Interviewer: What is the target?

Designer: TusB, a sulfurtransferase complex subunit from Methanomassiliicoccales, or possibly one domain of it. The binder is a nanobody.

Interviewer: And the site?

Designer: It centres on a helix and the strand at the target's C-terminus. All structures and outcomes here are computed, and none has experimental confirmation.

Interviewer: The target sequence is MRSKLFIMLKSPHEFTGYDLVRSMGEGAPSAALLFEDAVLFAANAKKGKEIGSVVKDVYVIKDDWEARGLPLAMPGFKIVDYSEAVDLIMERFEQTITV

The starting nanobody, numbered sequentially rather than by an antibody scheme, is QVQLQESGGGLVQPGGSLRLSCIASGRTDNIDILGWFRQVPGKERTFVSGILAVVGRTYYVNSVKGRFTISRDRAKNTVYLQMNSLKPEDTAVYYCAAKQEYDPKAYWGQGTQVTVSS

Predicted structure:
């Protein structure tokens, strides 16, 4: 089974991809990489737990996170810079999927 | 399924300029990232600049900000790296690379040598 990195851009209010992420990530290591307003998952414990329940790891883009000035409600989410995000996309996961 | 071909490397004096080109052919849709890496012999390839196409943004490592500019001509399926104010530490083999949605393989060009020396 191929490891999957789900690229997320939509805010927790707008995101509707839970079933897709759950179904495509089943039986394989999976993670989410949060860009743009999707970083707000890390500031909302209810929504953060919802996405954290369908992937093993959640990565949050540092620049988008810092631009919003929010407290981290999800201590298990990992803040990464663009160099680390490029490594995730290019080297650490077999497939990338925008949801 | 995408094939990448770099060109434009060469020998240049410090302070000089080079423009690298990367022509993409084959299947060129659904690219998540398209960009440039560089490698000095005996060291790992490191990111230089890229287009994260899914978010429509360009990124640069700090050491090249203000000196290098990445751009894309979608009609020609070509990515450019304009390298100005070149320094000896920019000496490396420069690789074009792409990652496409769903495809488990990252694609790399064969590399083009850039040498900055007096």
């Amino acid at each position: 089974m191929r490891s999957k990195l789900f690229i997320m851009l939509k805010s927790p209010h707008e995101f509707t991809g839970y079933d897709l992420v759950r179904s495509m990530g089943e039986g394989a290591p999976s993670a989410a990489l949060l860009f743009e307003d999707a970083v707000l998952f890390a500031a909302n414990a209810k929504k953060g737990k919802e996405i954290g329940s369908v992937v093993k790891d959640v990565y949050v883009i540092k620049d988008d996170w810092e631009a919003r000035g929010l407290p981290l409600a999800m201590p298990g989410f990992k803040i990464v810079d663009y160099s680390e995000a490029v490594d995730l996309i290019m080297e650490r996961f077999e497939q990338t999927i925008t949801v | 399924q995408v094939q990448l071909q770099e060109s434009g490397g060469g020998l240049v004096q410090p302070g000089g300029s080079l423009r690298l080109s990367c022509i993409a052919s084959g299947r060129t849709d659904n690219i998540d990232i398209l960009g440039w890496f560089r490698q000095v012999p005996g060291k790992e390839r490191t990111f230089v600049s890229g287009i994260l196409a899914v978010v429509g943004r360009t990124y640069y490592v700090n050491s090249v900000k203000g000196r290098f500019t990445i751009s894309r001509d979608r009609a020609k399926n070509t990515v450019y790296l304009q390298m100005n104010s070149l320094k000896p530490e920019d000496t490396a083999v420069y690789y074009c690379a792409a990652k496409q949605e769903y495809d488990p393989k990252a694609y790399w060009g064969q590399g083009t040598q850039v040498t900055v020396s007096s």

Each round alters the nanobody's running best. What happens with R57N?

Designer: R57, in CDR2, forms salt bridges with target E36 and D64. With asparagine, the design is much less likely to bind, by the model, and has no reliable docked position. A short, neutral side chain probably cannot satisfy those acids.

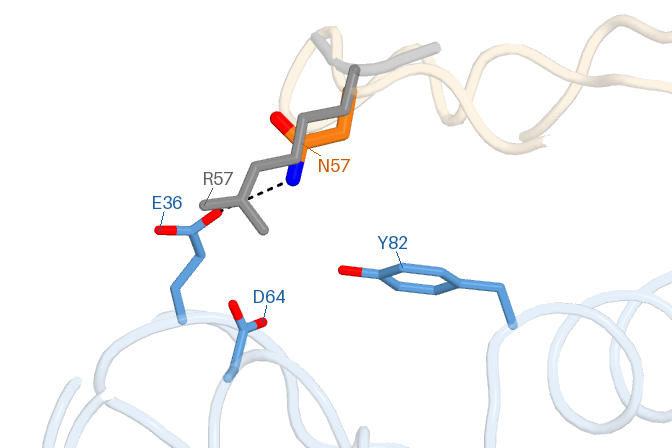
R57N beside target E36, D64 and Y82, with the old side chain gray, the new orange and target residues blue. Here and below, any dashes link polar atoms that lie close in one sampled model; the discussion ignores those that don't recur across predictions.

Interviewer: And K99M, in CDR3?

Designer: K99 lies against target I89 and M90 and hydrogen-bonds to the E94 backbone. Predicted binding becomes far less likely, and the placement is uncertain. Methionine keeps a long nonpolar chain but lacks the amine, which suggests the charged tip matters.

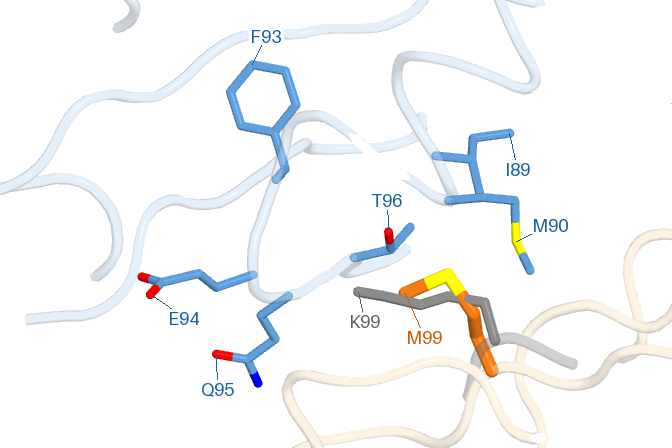
K99M with target I89, M90 and F93 through T96.

Interviewer: What about D103A?

Designer: D103, also in CDR3, only grazes target E94. The model finds this version more likely to bind, making it the running best. Alanine brushes E94 and Q95, and binder L52 gains target Y82. Removing an acid near E94 may ease repulsion.

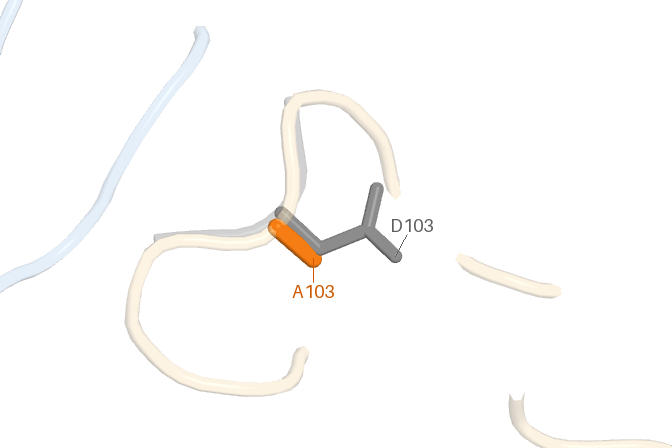
D103A, with no target residue near enough to draw.

Interviewer: How does V54P+Q100R+A103S+A106I fare?

Designer: V54 in CDR2 skims target I7, L9 and T98. In CDR3, Q100 grazes T96, A103 grazes E94 and Q95, and A106 rests on M90. The set is far less likely to bind, by the model. P54 meets T98 and I106 keeps M90, but binder K99 and E101 each lose a hydrogen bond. The loops may shift, though no single substitution can be blamed.

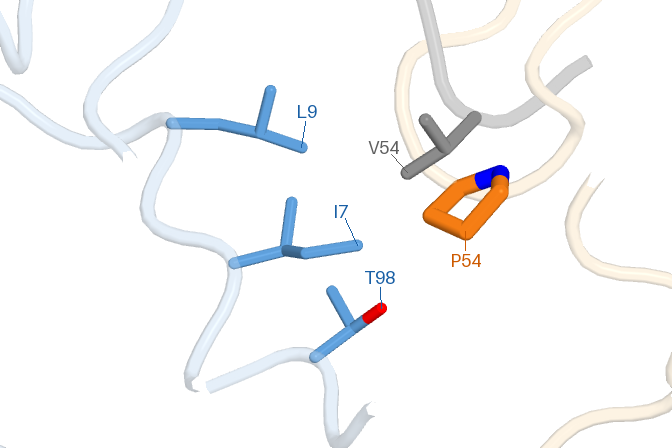
V54P with target I7, L9 and T98.

Interviewer: What does L52I do?

Designer: L52, in CDR2, sits against target F35 and Y82. Isoleucine lowers the predicted chance of binding. It retains F35 but loses Y82, and binder K99 loses backbone bonds to target F93 and E94. Branching close to the backbone may fit this aromatic patch poorly.

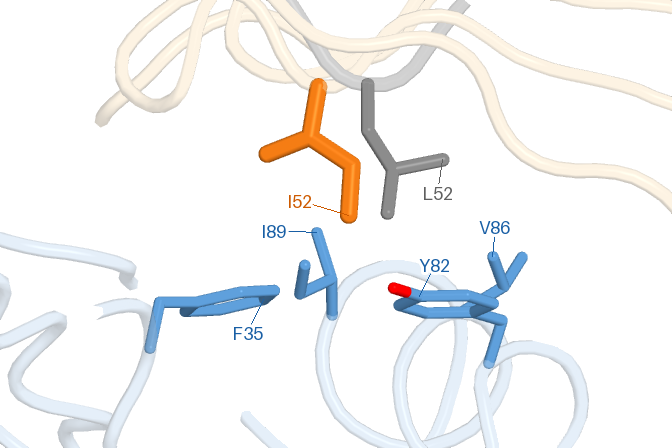
L52I with target F35, Y82, V86 and I89.

Interviewer: And I33V, in CDR1?

Designer: I33 covers V86, I89 and M90 on the target helix. The model sees about the same chance of binding, so I33 stays. Valine gives up V86 but holds the other two, which apparently suffices.

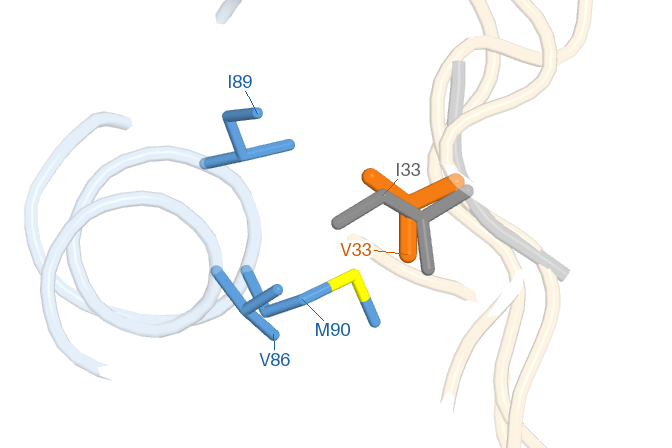
I33V with target V86, I89 and M90.

Interviewer: What comes of E101Y?

Designer: E101, in CDR3, lies along target I97 and T98, hydrogen-bonding to both the side chain and backbone of T98. Binding is much less likely, by the model, and no dependable complex emerges. A bulky ring probably cannot reproduce the carboxylate's bonds.

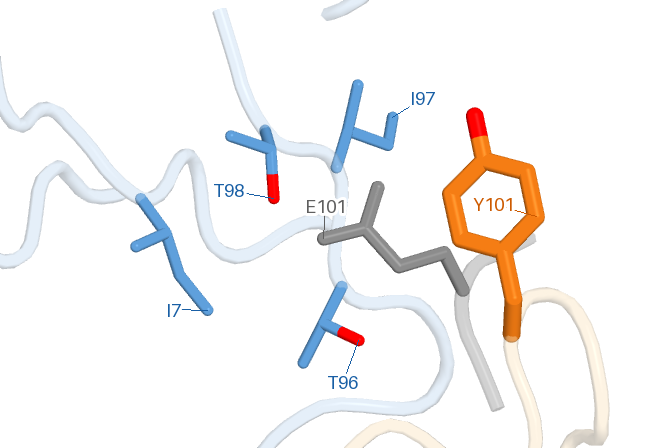
E101Y with target I7, T96, I97 and T98.

Interviewer: Suppose we take V54A+Y59D+Y102S+A103L?

Designer: V54 and A103 touch the target lightly, and Y59 leans on its Y82. Y102 rests on target I97 and bonds through its backbone to Q95 and T96. This combination is predicted to be far less likely to bind, with no trustworthy placement. Losing both aromatic rings might contribute, but the effects cannot be separated.

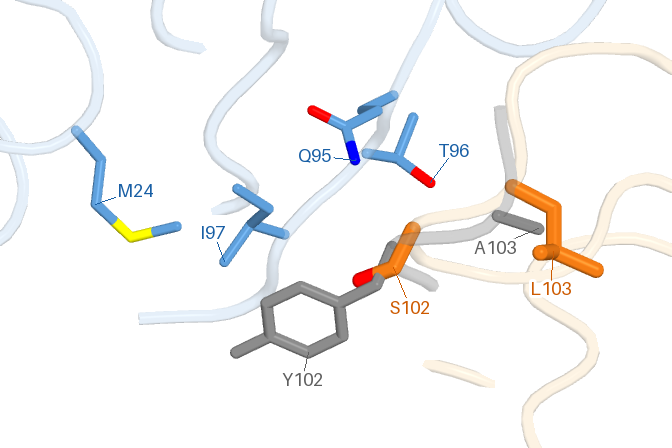
Y102S+A103L with target M24, Q95, T96 and I97.

Interviewer: What about L52F?

Designer: Again, leucine contacts target F35 and Y82. Phenylalanine makes binding more likely, by the model, and joins the running best. It keeps both partners and adds V86, although binder K99 loses a backbone bond to target I89. The ring seems to fill this hydrophobic patch better than leucine or isoleucine.

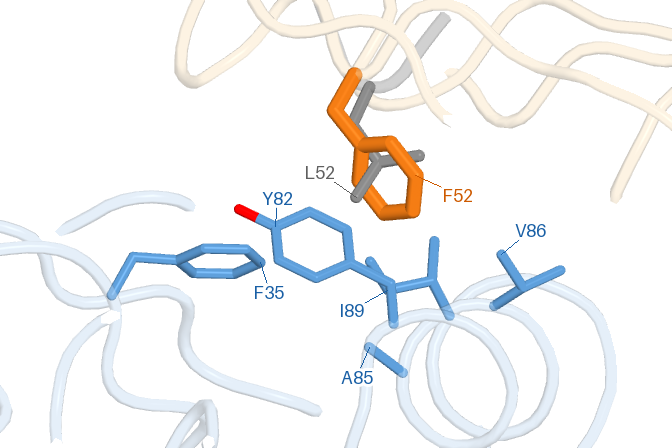
L52F with target F35, Y82, A85, V86 and I89.

Interviewer: And E101D?

Designer: E101 now runs along target T96 through T98, still bonded to T98. The predicted odds hardly move, and glutamate stays. Aspartate preserves the T98 bonds, so the carboxylate seems more important than its reach.

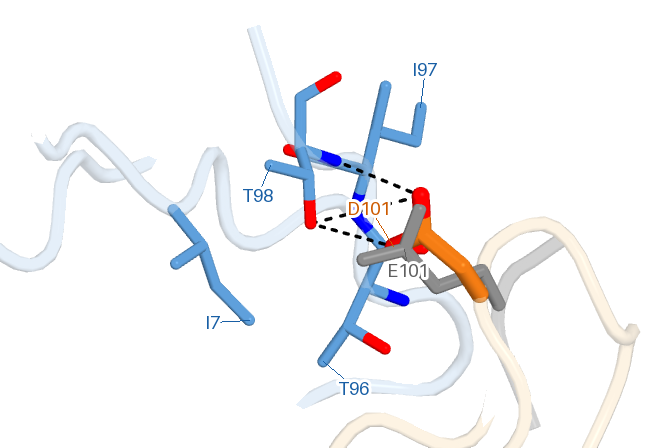
E101D with target I7, T96, I97 and T98.

Interviewer: How about D29F+D32V+Y102G+P104D?

Designer: In CDR1, D29 has no lasting contact, while D32 touches target I7 and hydrogen-bonds to T96. Y102 holds the target strand, and P104 rests on target R2. The design is about as likely to bind, by the model, and is not kept. F29 stays clear, V32 meets I89 and T96, and D104 pairs with R2 and bonds to Q95. G102 loses I97 but retains the backbone bonds, suggesting the ring is dispensable in this combination.

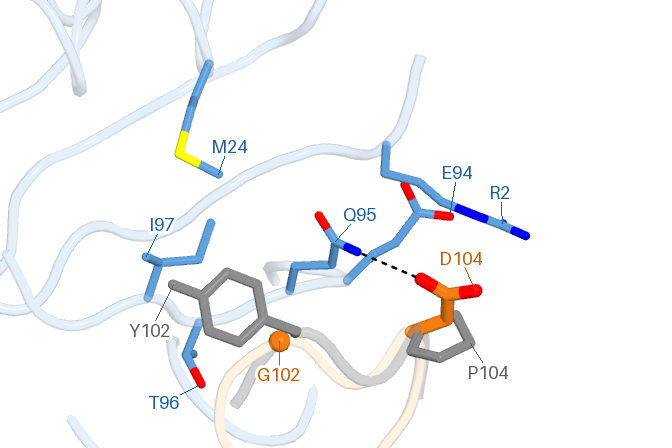
Y102G+P104D with target R2, M24 and E94 through I97.

Interviewer: What happens with R57P?

Designer: Besides bridging target E36 and D64, R57 now hydrogen-bonds to Y82. The modelled likelihood of binding falls sharply. Proline merely brushes Y82. Like asparagine, it lacks the charge and reach those acids appear to need.

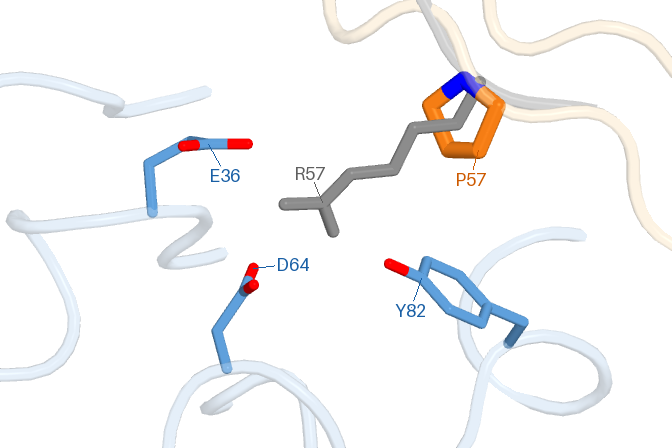
R57P with target E36, D64 and Y82.

Interviewer: And P104D alone?

Designer: P104, in CDR3, lies against target R2. Binding is about equally likely, by the model, so proline remains. Aspartate adds a salt bridge to R2 and a hydrogen bond to Q95. The cost of shedding water may offset those gains.

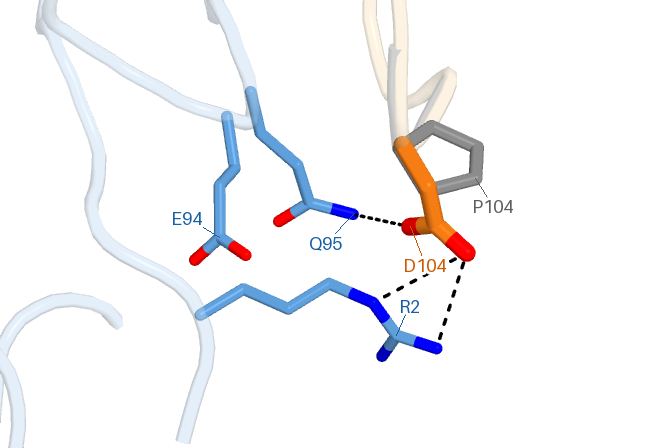
P104D with target R2, E94 and Q95.

Interviewer: Where does Y59W+E101I+Y102L+A103T lead?

Designer: Y59 contacts target Y82, E101 and Y102 grip the terminal strand, and A103 skims E94 and Q95. The model rates this much less likely to bind. W59 spreads over target F35, Y82 and V86, but I101, L102 and T103 make only glancing contact. The lost strand hydrogen bonds plausibly outweigh the added packing.

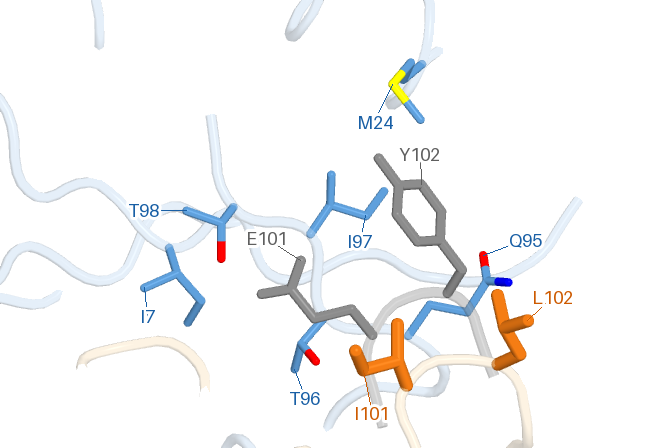
Y102L+E101I with target I7, M24 and Q95 through T98.

Interviewer: And D32E+I33L+R57K+P104Y?

Designer: D32 contacts target I7 and T96, I33 covers the helix, R57 holds E36, D64 and Y82, and P104 meets R2. Together, the substitutions make predicted binding less likely. L33 keeps its contacts and Y104 adds Q95, but K57 bridges only E36. E32 bonds to target T98, while binder E101 loses a bond there. Either loss could contribute.

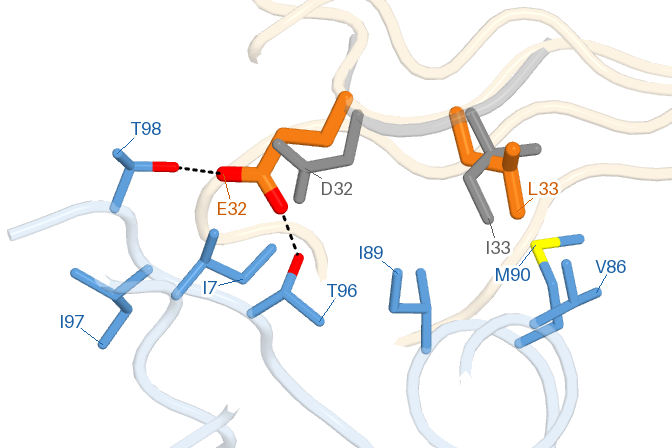
D32E+I33L with target I7, V86, I89, M90 and T96 through T98.

Interviewer: What of D32V+E101D+P104D+K105G?

Designer: D32 bonds to target T96, E101 bonds to T98, P104 touches R2, and K105 grazes E94. This design is more likely to bind, by the model, and becomes the running best. V32 nestles against I7 and I89, D101 bonds to T96 and T98, and D104 pairs with R2. G105 makes a backbone-to-backbone bond with E94, perhaps helped by glycine's flexibility. Since E101D and P104D are each neutral alone, the gain may come from the other two or from the combination.

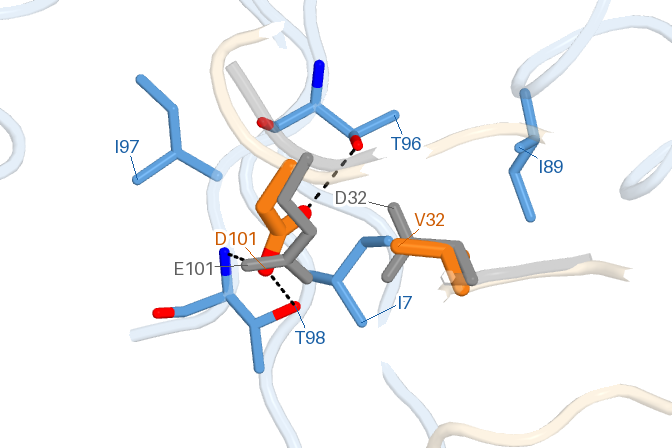
E101D+D32V with target I7, I89 and T96 through T98.

Interviewer: How does N30G+I33L+L34I+A53V do?

Designer: I33 covers target V86, I89 and M90, whereas N30 and L34 in CDR1 and A53 in CDR2 have no persistent contact. The predicted chance of binding rises, and all four carry forward. L33 keeps the same partners, and the others still make no steady contact. Binder F52 gains target A85, while K99 loses its E94 bond. The contacts do not clearly explain the improvement.

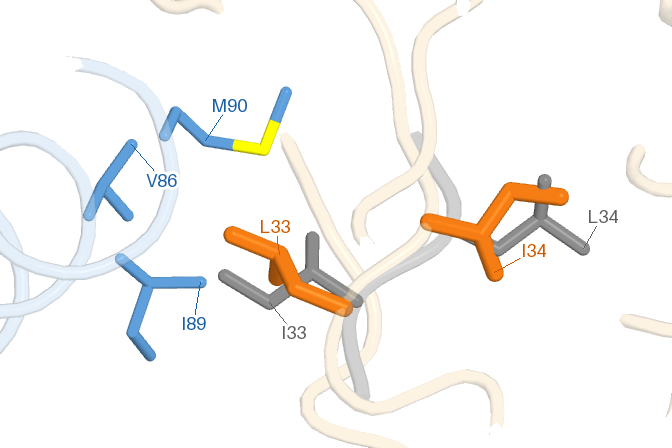
I33L+L34I with target V86, I89 and M90.

Interviewer: And V55F+K99N+D101Y+Y102I?

Designer: V55, in CDR2, touches target L9, F35 and E36. K99 bonds to the I89 and F93 backbones, while D101 and Y102 hold the strand. Binding becomes far less likely, by the model, with no credible docking. That fits the single substitutions that remove the amine at 99 or the acid at 101, though neither is isolated here.

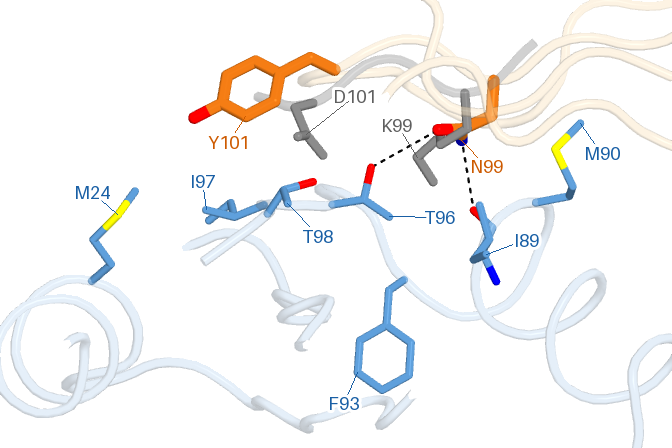
K99N+D101Y with target M24, I89, M90, F93 and T96 through T98.

Interviewer: What about R57Y+Y59F+K99Y+A106Y?

Designer: R57 bridges target E36 and D64, Y59 rests on Y82 and S83, K99 bonds to the target backbone, and A106 touches M90. The model judges this much less likely to bind and cannot place it reliably. Losing both R57 and K99 is a plausible cause.

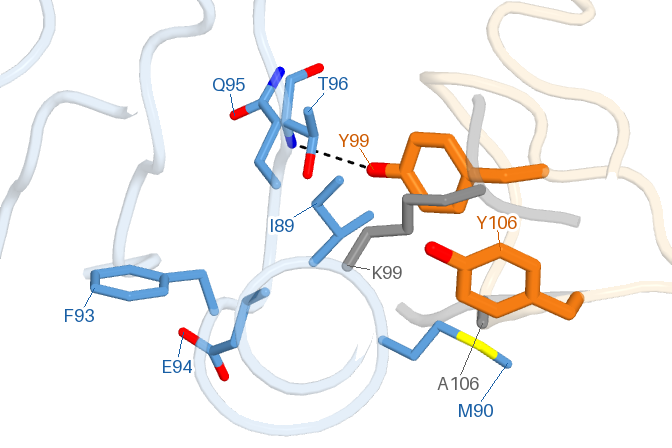
K99Y+A106Y with target I89, M90 and F93 through T96.

Interviewer: Which design is best overall?

Designer: The one carrying N30G+D32V+I33L+L34I+L52F+A53V+E101D+D103A+P104D+K105G. By the model, it is far more likely to bind than the start, and its predicted interface is confident.

Its sequence is QVQLQESGGGLVQPGGSLRLSCIASGRTDGIVLIGWFRQVPGKERTFVSGIFVVVGRTYYVNSVKGRFTISRDRAKNTVYLQMNSLKPEDTAVYYCAAKQDYADGAYWGQGTQVTVSS

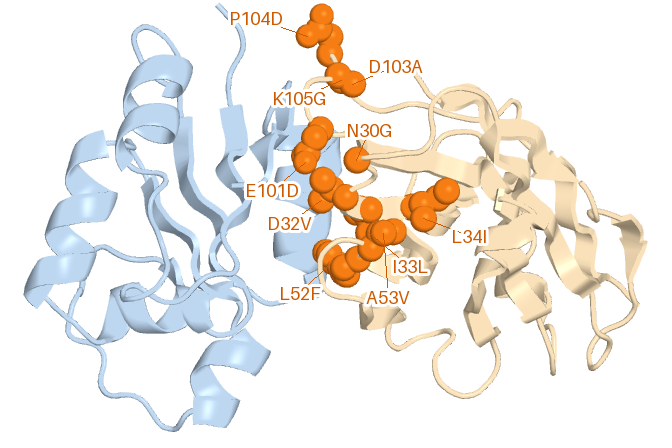
The whole final complex, target pale blue and binder pale orange, with side chains that differ from the start as orange spheres.

Interviewer: So what does this target want from a binder?

Designer: The predictions favor polar anchors around a hydrophobic centre. The anchors are binder R57 for target E36 and D64, K99 for the backbone at I89 and F93, and either acid at 101 for T98. The backbone at binder 102 pairs with the target strand, and the best design adds a backbone bond from G105.

In the centre, they favor phenylalanine at binder 52 against target F35, Y82 and V86, and an aliphatic side chain at 33 against I89 and M90. Framework F37 and F47 also cover the helix, though neither is varied. Alanine is preferred to aspartate at binder 103, while the salt bridge from 104 brings no predicted gain alone.

They disfavor isoleucine at 52, neutral replacements at 57 or 99, and swapping the acid at 101 for an aromatic or hydrophobic side chain.